User: The target is the CRISPR-associated endonuclease Cas1 from Streptococcus mutans.

Target sequence: MKKLLNTLYLTQDNFYLTRERDNIVIKQEGAVVHRFPYRIIYGIVCFSYLGASPSLIELCAKNQINLSFHTPQGRFCGRFVGPANGNPFTTSAV

Starting minibinder: SNSYKLYFEQQGEGDYIEIDLSELFKTRSEEELEEIFKKIIKILYEGAKGKSLEEVEEEIQKVINQ

In silico complex, binder last:
Amino acid sequence: MKKLLNTLYLTQDNFYLTRERDNIVIKQEGAVVHRFPYRIIYGIVCFSYLGASPSLIELCAKNQINLSFHTPQGRFCGRFVGPANGNPFTTSAV
Amino acid sequence: SNSYKLYFEQQGEGDYIEIDLSELFKTRSEEELEEIFKKIIKILYEGAKGKSLEEVEEEIQKVINQ
């Protein structure tokens, strides 16, 4: 997992994104491997087919955290969007 | 507006889809939402392999309306 400009890059295909209270929680094979307070994260780029929990998706949408999904080859698949108050500091995953 | 949306586009220019998910969060249990979002994410990944936006939207709507 890599952090750049307050964006998490989940580069392993077996990462699962979930939420525990105010934390973004990354699980691998059922175990927590990373934990971040949501307030310090402005974006999440996920390359995992396992995806994310509904509560994590809702947390990101409510707090304008960009949550996007990409194939392991880097092709954009989609993203979840909350209310239309765009963050001018949203990073691109290039 | 004040809604939760799924956004999907094919690589390149042009068209995209937005699907409103707000009613799901209001009306479905957490267990139902877990199953629905697993299916949606699978549809997004399969769609990125070359399905049209219309095909992706239809598949997602079927899941949402079950």
């Amino acid at each position: 997992m890599k952090k750049l400009l307050n964006t998490l890059y989940l580069t392993q295909d077996n990462f699962y994104l979930t939420r525990e209270r105010d934390n973004i929680v990354i699980k691998q094979e059922g175990a927590v491997v990373h934990r971040f307070p949501y307030r310090i994260i402005y974006g999440i780029v996920c390359f995992s087919y396992l995806g994310a929990s509904p509560s994590l998706i809702e947390l990101c949408a409510k707090n304008q955290i960009n949550l996007s999904f990409h194939t392991p080859q880097g092709r954009f698949c989609g993203r979840f969007v909350g209310p239309a108050n765009g963050n001018p500091f949203t990073t691109s995953a290039v | 507006s004040n809604s939760y949306k799924l956004y999907f586009e094919q690589q390149g220019e042009g068209d995209y889809i937005e699907i409103d998910l707000s009613e799901l969060f209001k009306t479905r249990s957490e267990e139902e939402l877990e199953e629905i979002f697993k299916k949606i994410i699978k549809i997004l990944y399969e769609g990125a392999k070359g399905k049209s936006l219309e095909e992706v939207e239809e598949e997602i709507q079927k899941v949402i309306n079950q």

All structures and effects on binding described here come from computation, not experiment.

The binder's K5, in its first strand, forms a backbone hydrogen bond with target V81. What does K5M do?

Expert: Predicted binding is essentially unchanged, so the starting design stays. M5 keeps the bond, which needs no particular side chain.

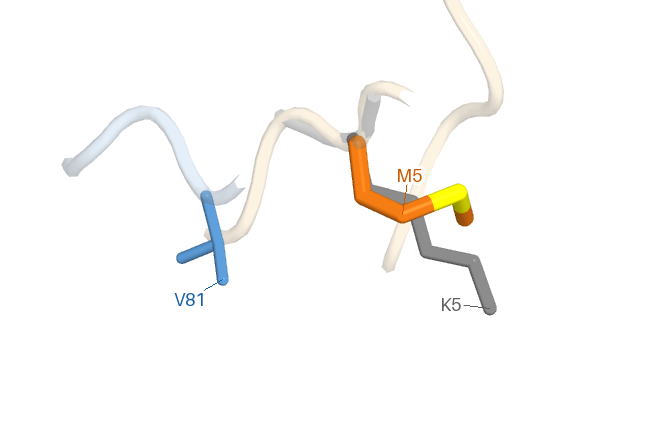
K5M beside target V81, with the old side chain gray, the new one orange and the target blue. Only one of the repeated predictions is pictured each time, with dashes for its possible hydrogen bonds; the text follows the consensus of the predictions, so the two can differ.

User: What about Y7E, F25H, F37M and I41Q together? Y7 touches target F76 and R79, F25 touches E58, F37 meets P54, I57 and F80, and I41 meets G51 and F69.

Expert: This mutant is a far poorer predicted binder, with no reliable placement on the target. Losing so much hydrophobic surface probably hurts, but no single change can be blamed.

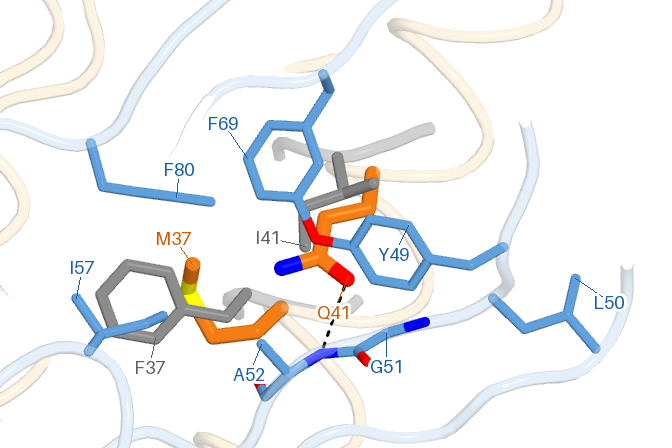
I41Q and F37M near target G51, I57, F69 and F80.

User: And K5L, F37Y, L44F and Y45F? Besides the K5 and F37 contacts, L44 grazes target C77 and G78, and Y45 rests on Y49 and T71.

Expert: The modelled interaction gets weaker, and the binder's position is uncertain. A hydroxyl at 37 or a ring at 44 may fit badly, though no contacts are available to confirm this.

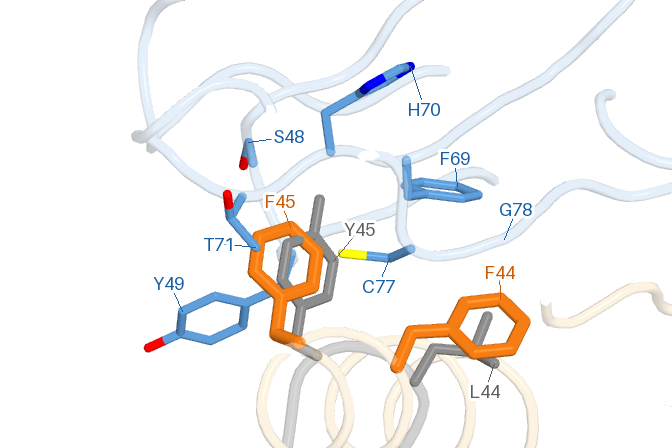
Y45F and L44F near target Y49, T71, C77 and G78.

User: Binder Y4, in a loop, lies against target E58, A61, K62 and P83. How does Y4A fare?

Expert: It is predicted to stabilize the complex and gives the best design so far. A4 only brushes target A61 and V81, while binder L44 settles against C77. Perhaps the tyrosine sat awkwardly beside the charged residues despite its contacts.

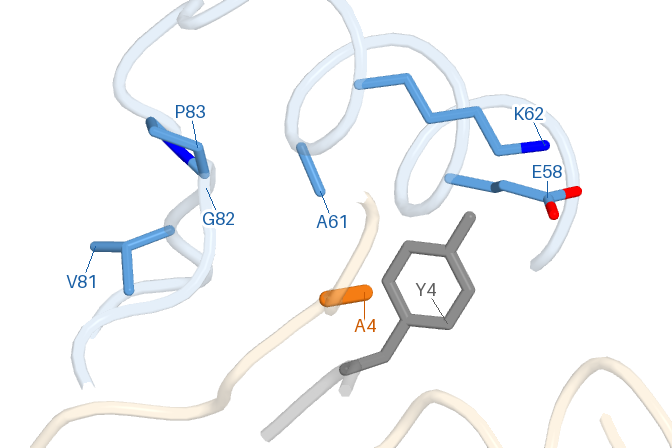
Y4A near target E58, A61, K62 and P83.

User: With A4 in place, consider E9V, E34S, L44V and Y45M. E9 touches target F76, E34 touches P54, L44 touches C77, and Y45 meets Y49, T71 and C77.

Expert: Predicted binding is much weaker. V9, S34 and V44 keep their partners, and M45 meets target S48, Y49, F69 and C77. Binder Y7, I41 and A48 each lose a contact, suggesting a looser fit overall.

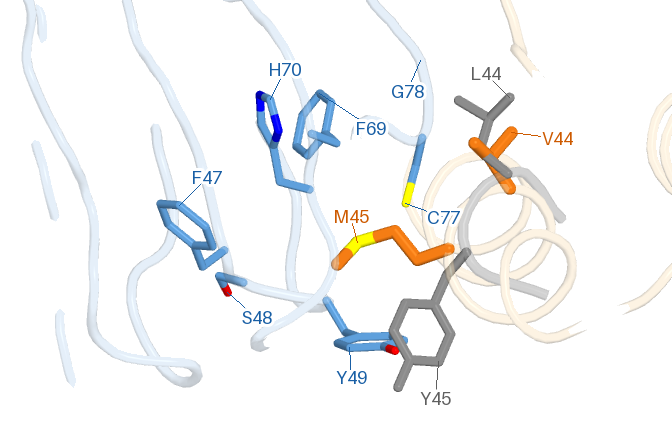
Y45M and L44V near target S48, Y49, F69 and C77.

User: What of E30W, E34D, F37L and L44V? E30 skims target P54 and S55, E34 touches P54, F37 covers P54, I57 and F80, and L44 touches C77.

Expert: They are predicted to impair binding severely. W30 rests against target P54 and S55 and the others keep their partners, but binder F25, I41 and Y45 lose contacts. The smaller side chains may fill the same spaces less well.

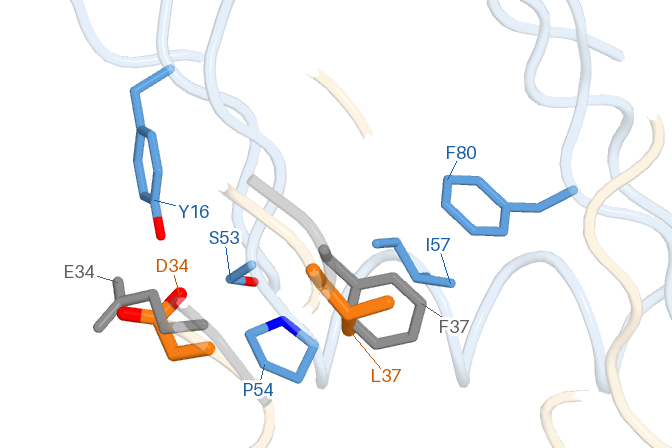
F37L and E34D near target P54, I57 and F80.

User: How about Y45F alone, where the tyrosine meets target Y49, T71 and C77?

Expert: The modelled interaction stays about as strong, and the change is not kept. F45 touches target S48, Y49, F69, H70 and C77, so the hydroxyl appears dispensable.

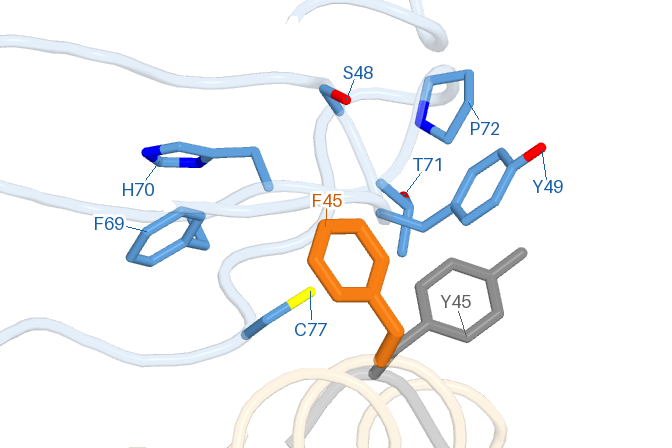
Y45F among target S48, Y49, F69, H70 and C77.

User: What does K5P do, given the backbone bond from K5 to target V81?

Expert: It is predicted to destabilize the complex. P5 retains a bond to V81 and touches target V81 and G82, but binder Y7 loses F76. Proline's rigid backbone and missing amide hydrogen probably suit this strand poorly.

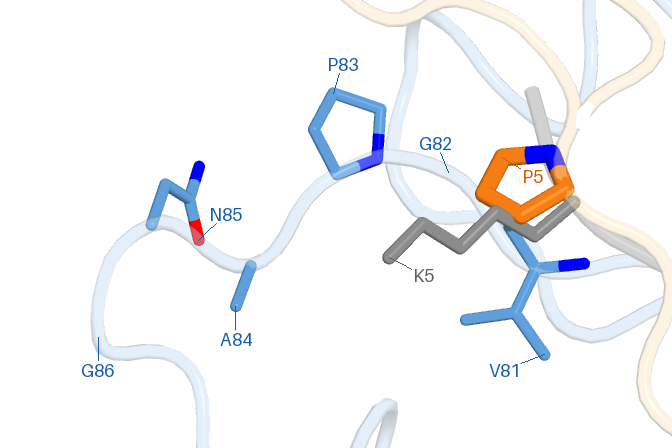
K5P beside target V81 and G82.

User: Binder I41, in the second helix, touches target Y49, G51 and F69. What happens with I41F?

Expert: Predicted binding is stronger, making this the best design so far. F41 reaches target G51, A52, I57, F69 and F80. The ring seems to fill a hydrophobic hollow that isoleucine only partly occupies.

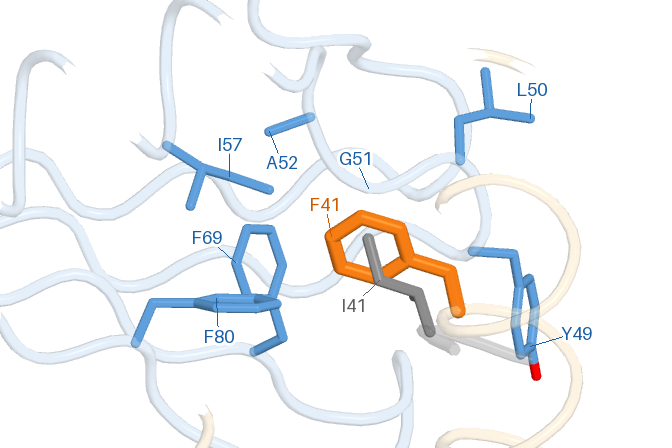
I41F among target G51, A52, I57, F69 and F80.

User: Now add A4S, Y7M, E34Q and K49V. A4 brushes target A61 and V81, Y7 lies on F76 and R79, E34 touches P54, and K49 has no lasting contact.

Expert: The result is a poorer predicted binder. S4, Q34 and V49 behave like their predecessors. M7 keeps the backbone bond to target R79 but loses F76, and binder L44 leaves C77. The missing ring at 7 is one plausible cause.

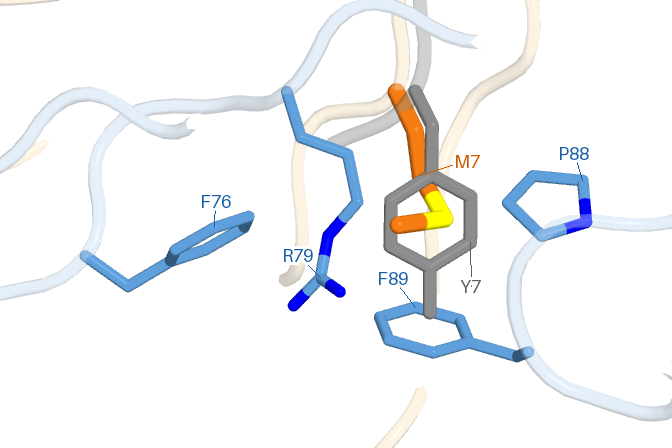
Y7M near target F76 and R79.

User: And A4Y, K5Y, F41V and Y45M? A4 grazes target A61 and V81, K5 bonds to V81, F41 fills its hollow, and Y45 touches Y49 and C77 and hydrogen-bonds to the S48 backbone.

Expert: The modelled interaction weakens, despite new hydrogen bonds from binder Q11 and E34 to target R75 and Y16. Y4 returns to target E58 and K62, V41 misses A52 and I57, and M45 lacks the S48 bond. Undoing both earlier gains probably contributes.

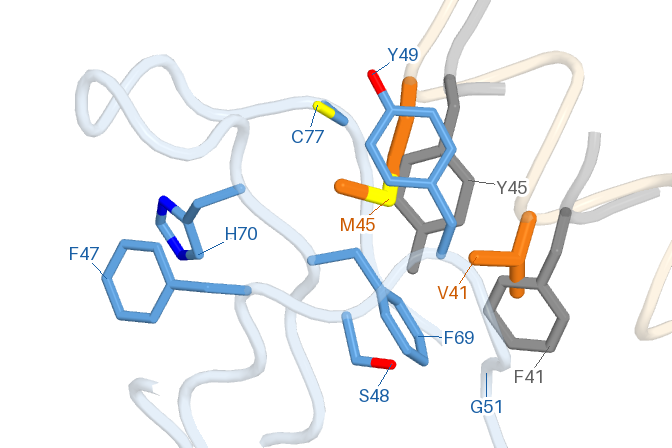
F41V and Y45M near target S48, Y49, G51 and F69.

User: What about K5Y, Q10E, I17V and Y45F? K5 and Y45 have those same contacts, while Q10 and I17 make no steady ones.

Expert: This mutant is a better predicted binder and becomes the best design so far. Y5 keeps its backbone bond and adds target G82 and P83. F45 loses the S48 bond but adds T71, while E10 and V17 stay clear. The new packing at 5 may help, though its effect is not isolated.

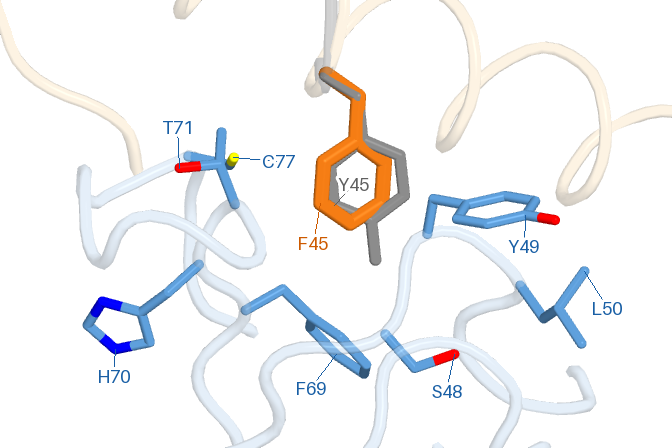
Y45F among target S48, Y49, T71 and C77.

User: From there, try L6F, E9Q, L33F and F37H. L6 touches target F80, E9 touches F76, L33 touches P54, and F37 covers P54, I57 and F80.

Expert: Predicted binding is far weaker, and no dependable bound structure emerges. Polar histidine may suit this greasy patch badly, and the added rings could crowd it.

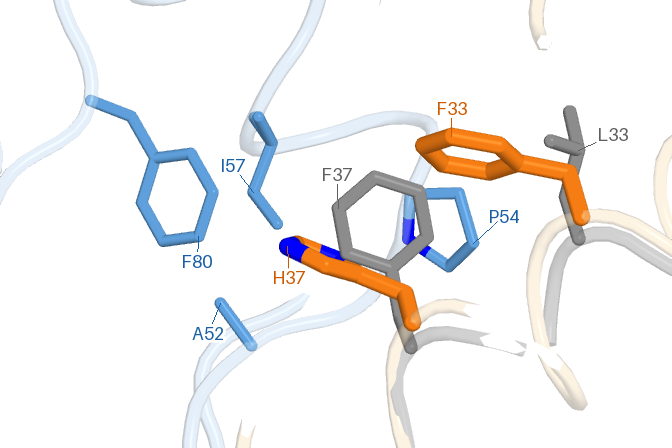
F37H and L33F, laid onto the earlier design's pose, near target P54, I57 and F80.

User: What does A4F do, with A4 only brushing target A61 and V81?

Expert: It makes little difference to predicted binding and is not kept. F4 meets target A61 and G82, while binder S3 loses P83 and F25 loses I57. A ring is apparently tolerated here, so size alone would not explain the tyrosine result.

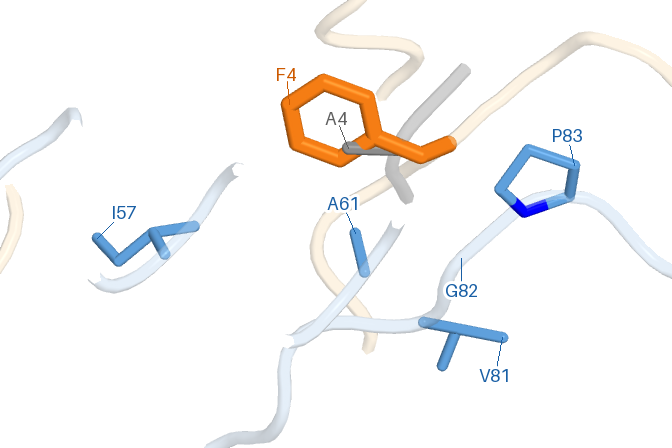
A4F near target A61, V81 and G82.

User: Suppose A4F comes with S3D, S22F and F45M. S3 touches target P83, S22 has no steady partner, and F45 meets S48, Y49, T71 and C77.

Expert: Together they are predicted to improve binding, giving the best design so far. D3 keeps target P83, F4 meets I57 and A61, F22 reaches F89, and M45 lies on Y49, H70, T71 and C77. The new aromatic contact at 22 could contribute, but the credit cannot be divided.

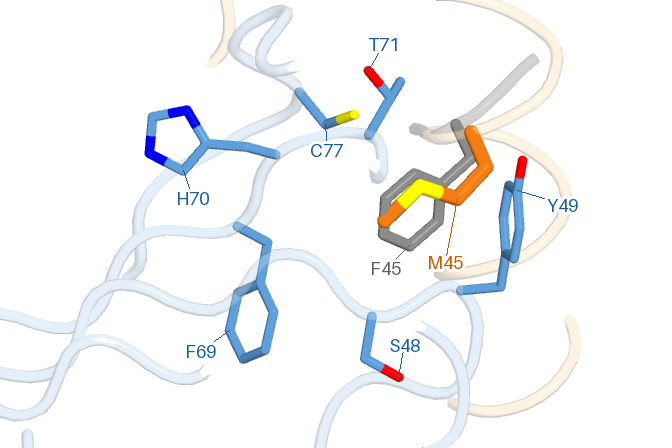
F45M among target Y49, H70, T71 and C77.

User: How about D3S, Y5E, L6F and Y7E on that design? D3 touches target P83, L6 touches F80, Y5 and Y7 form backbone bonds with V81 and R79, and Y7 also lies on F76.

Expert: They are predicted to destabilize the complex greatly, leaving no trustworthy pose. Glutamates in place of both tyrosines probably strip packing from the paired strand and make it less stable.

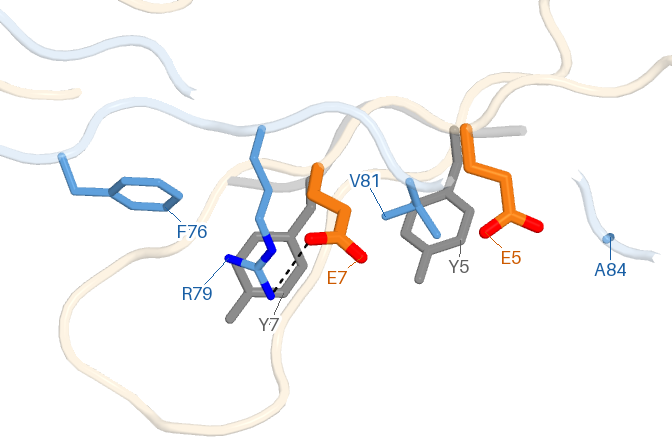
Y7E and Y5E near target F76, R79 and V81.

User: And F41I, where F41 touches target G51, A52, I57, F69 and F80?

Expert: The modelled interaction gets weaker. I41 loses target A52 and I57, and binder M45 shifts off H70 and T71. This mirrors I41F and supports the idea that the hollow suits a ring.

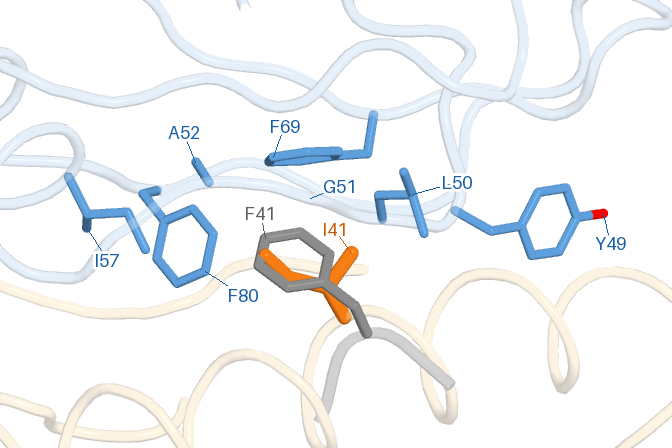
F41I among target G51, A52, I57, F69 and F80.

User: Which design is best overall, and what does this target want?

Expert: The best carries S3D, Y4F, K5Y, Q10E, I17V, S22F, I41F and Y45M. It has a confidently modelled interface and is a far better predicted binder than the start.

Its sequence: SNDFYLYFEEQGEGDYVEIDLFELFKTRSEEELEEIFKKIFKILMEGAKGKSLEEVEEEIQKVINQ

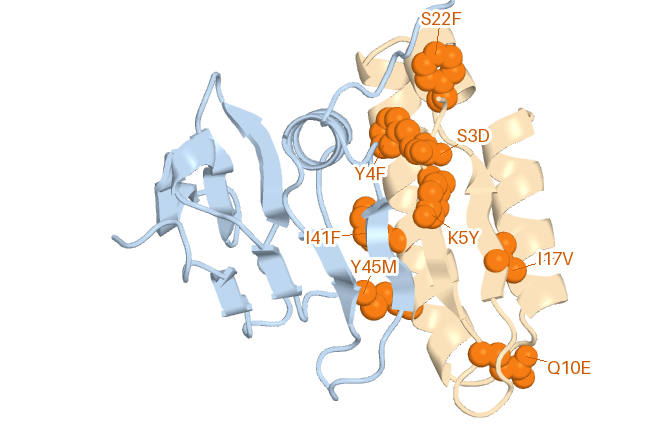
The final complex, with the target pale blue, the binder pale orange and side chains that differ from the start as orange spheres.

The predictions favor a binder strand whose positions 5 and 7 pair with the backbone of target V81 and R79, with L6 on F80 and Y7 on F76. Alongside it, they favor a helix that sets F37 and F41 into the hydrophobic surface around target P54, I57, F69 and F80. The clearest evidence is for phenylalanine at 41. Position 45 accepts tyrosine, phenylalanine or methionine near target Y49 and C77, and F22 may add grip on F89.

They favor alanine or phenylalanine over tyrosine at 4, and disfavor proline at 5 and a smaller side chain at 41. Every mutant altering binder L6, Y7, F37 or L44 is a poorer predicted binder, so these look worth keeping, although none is changed alone.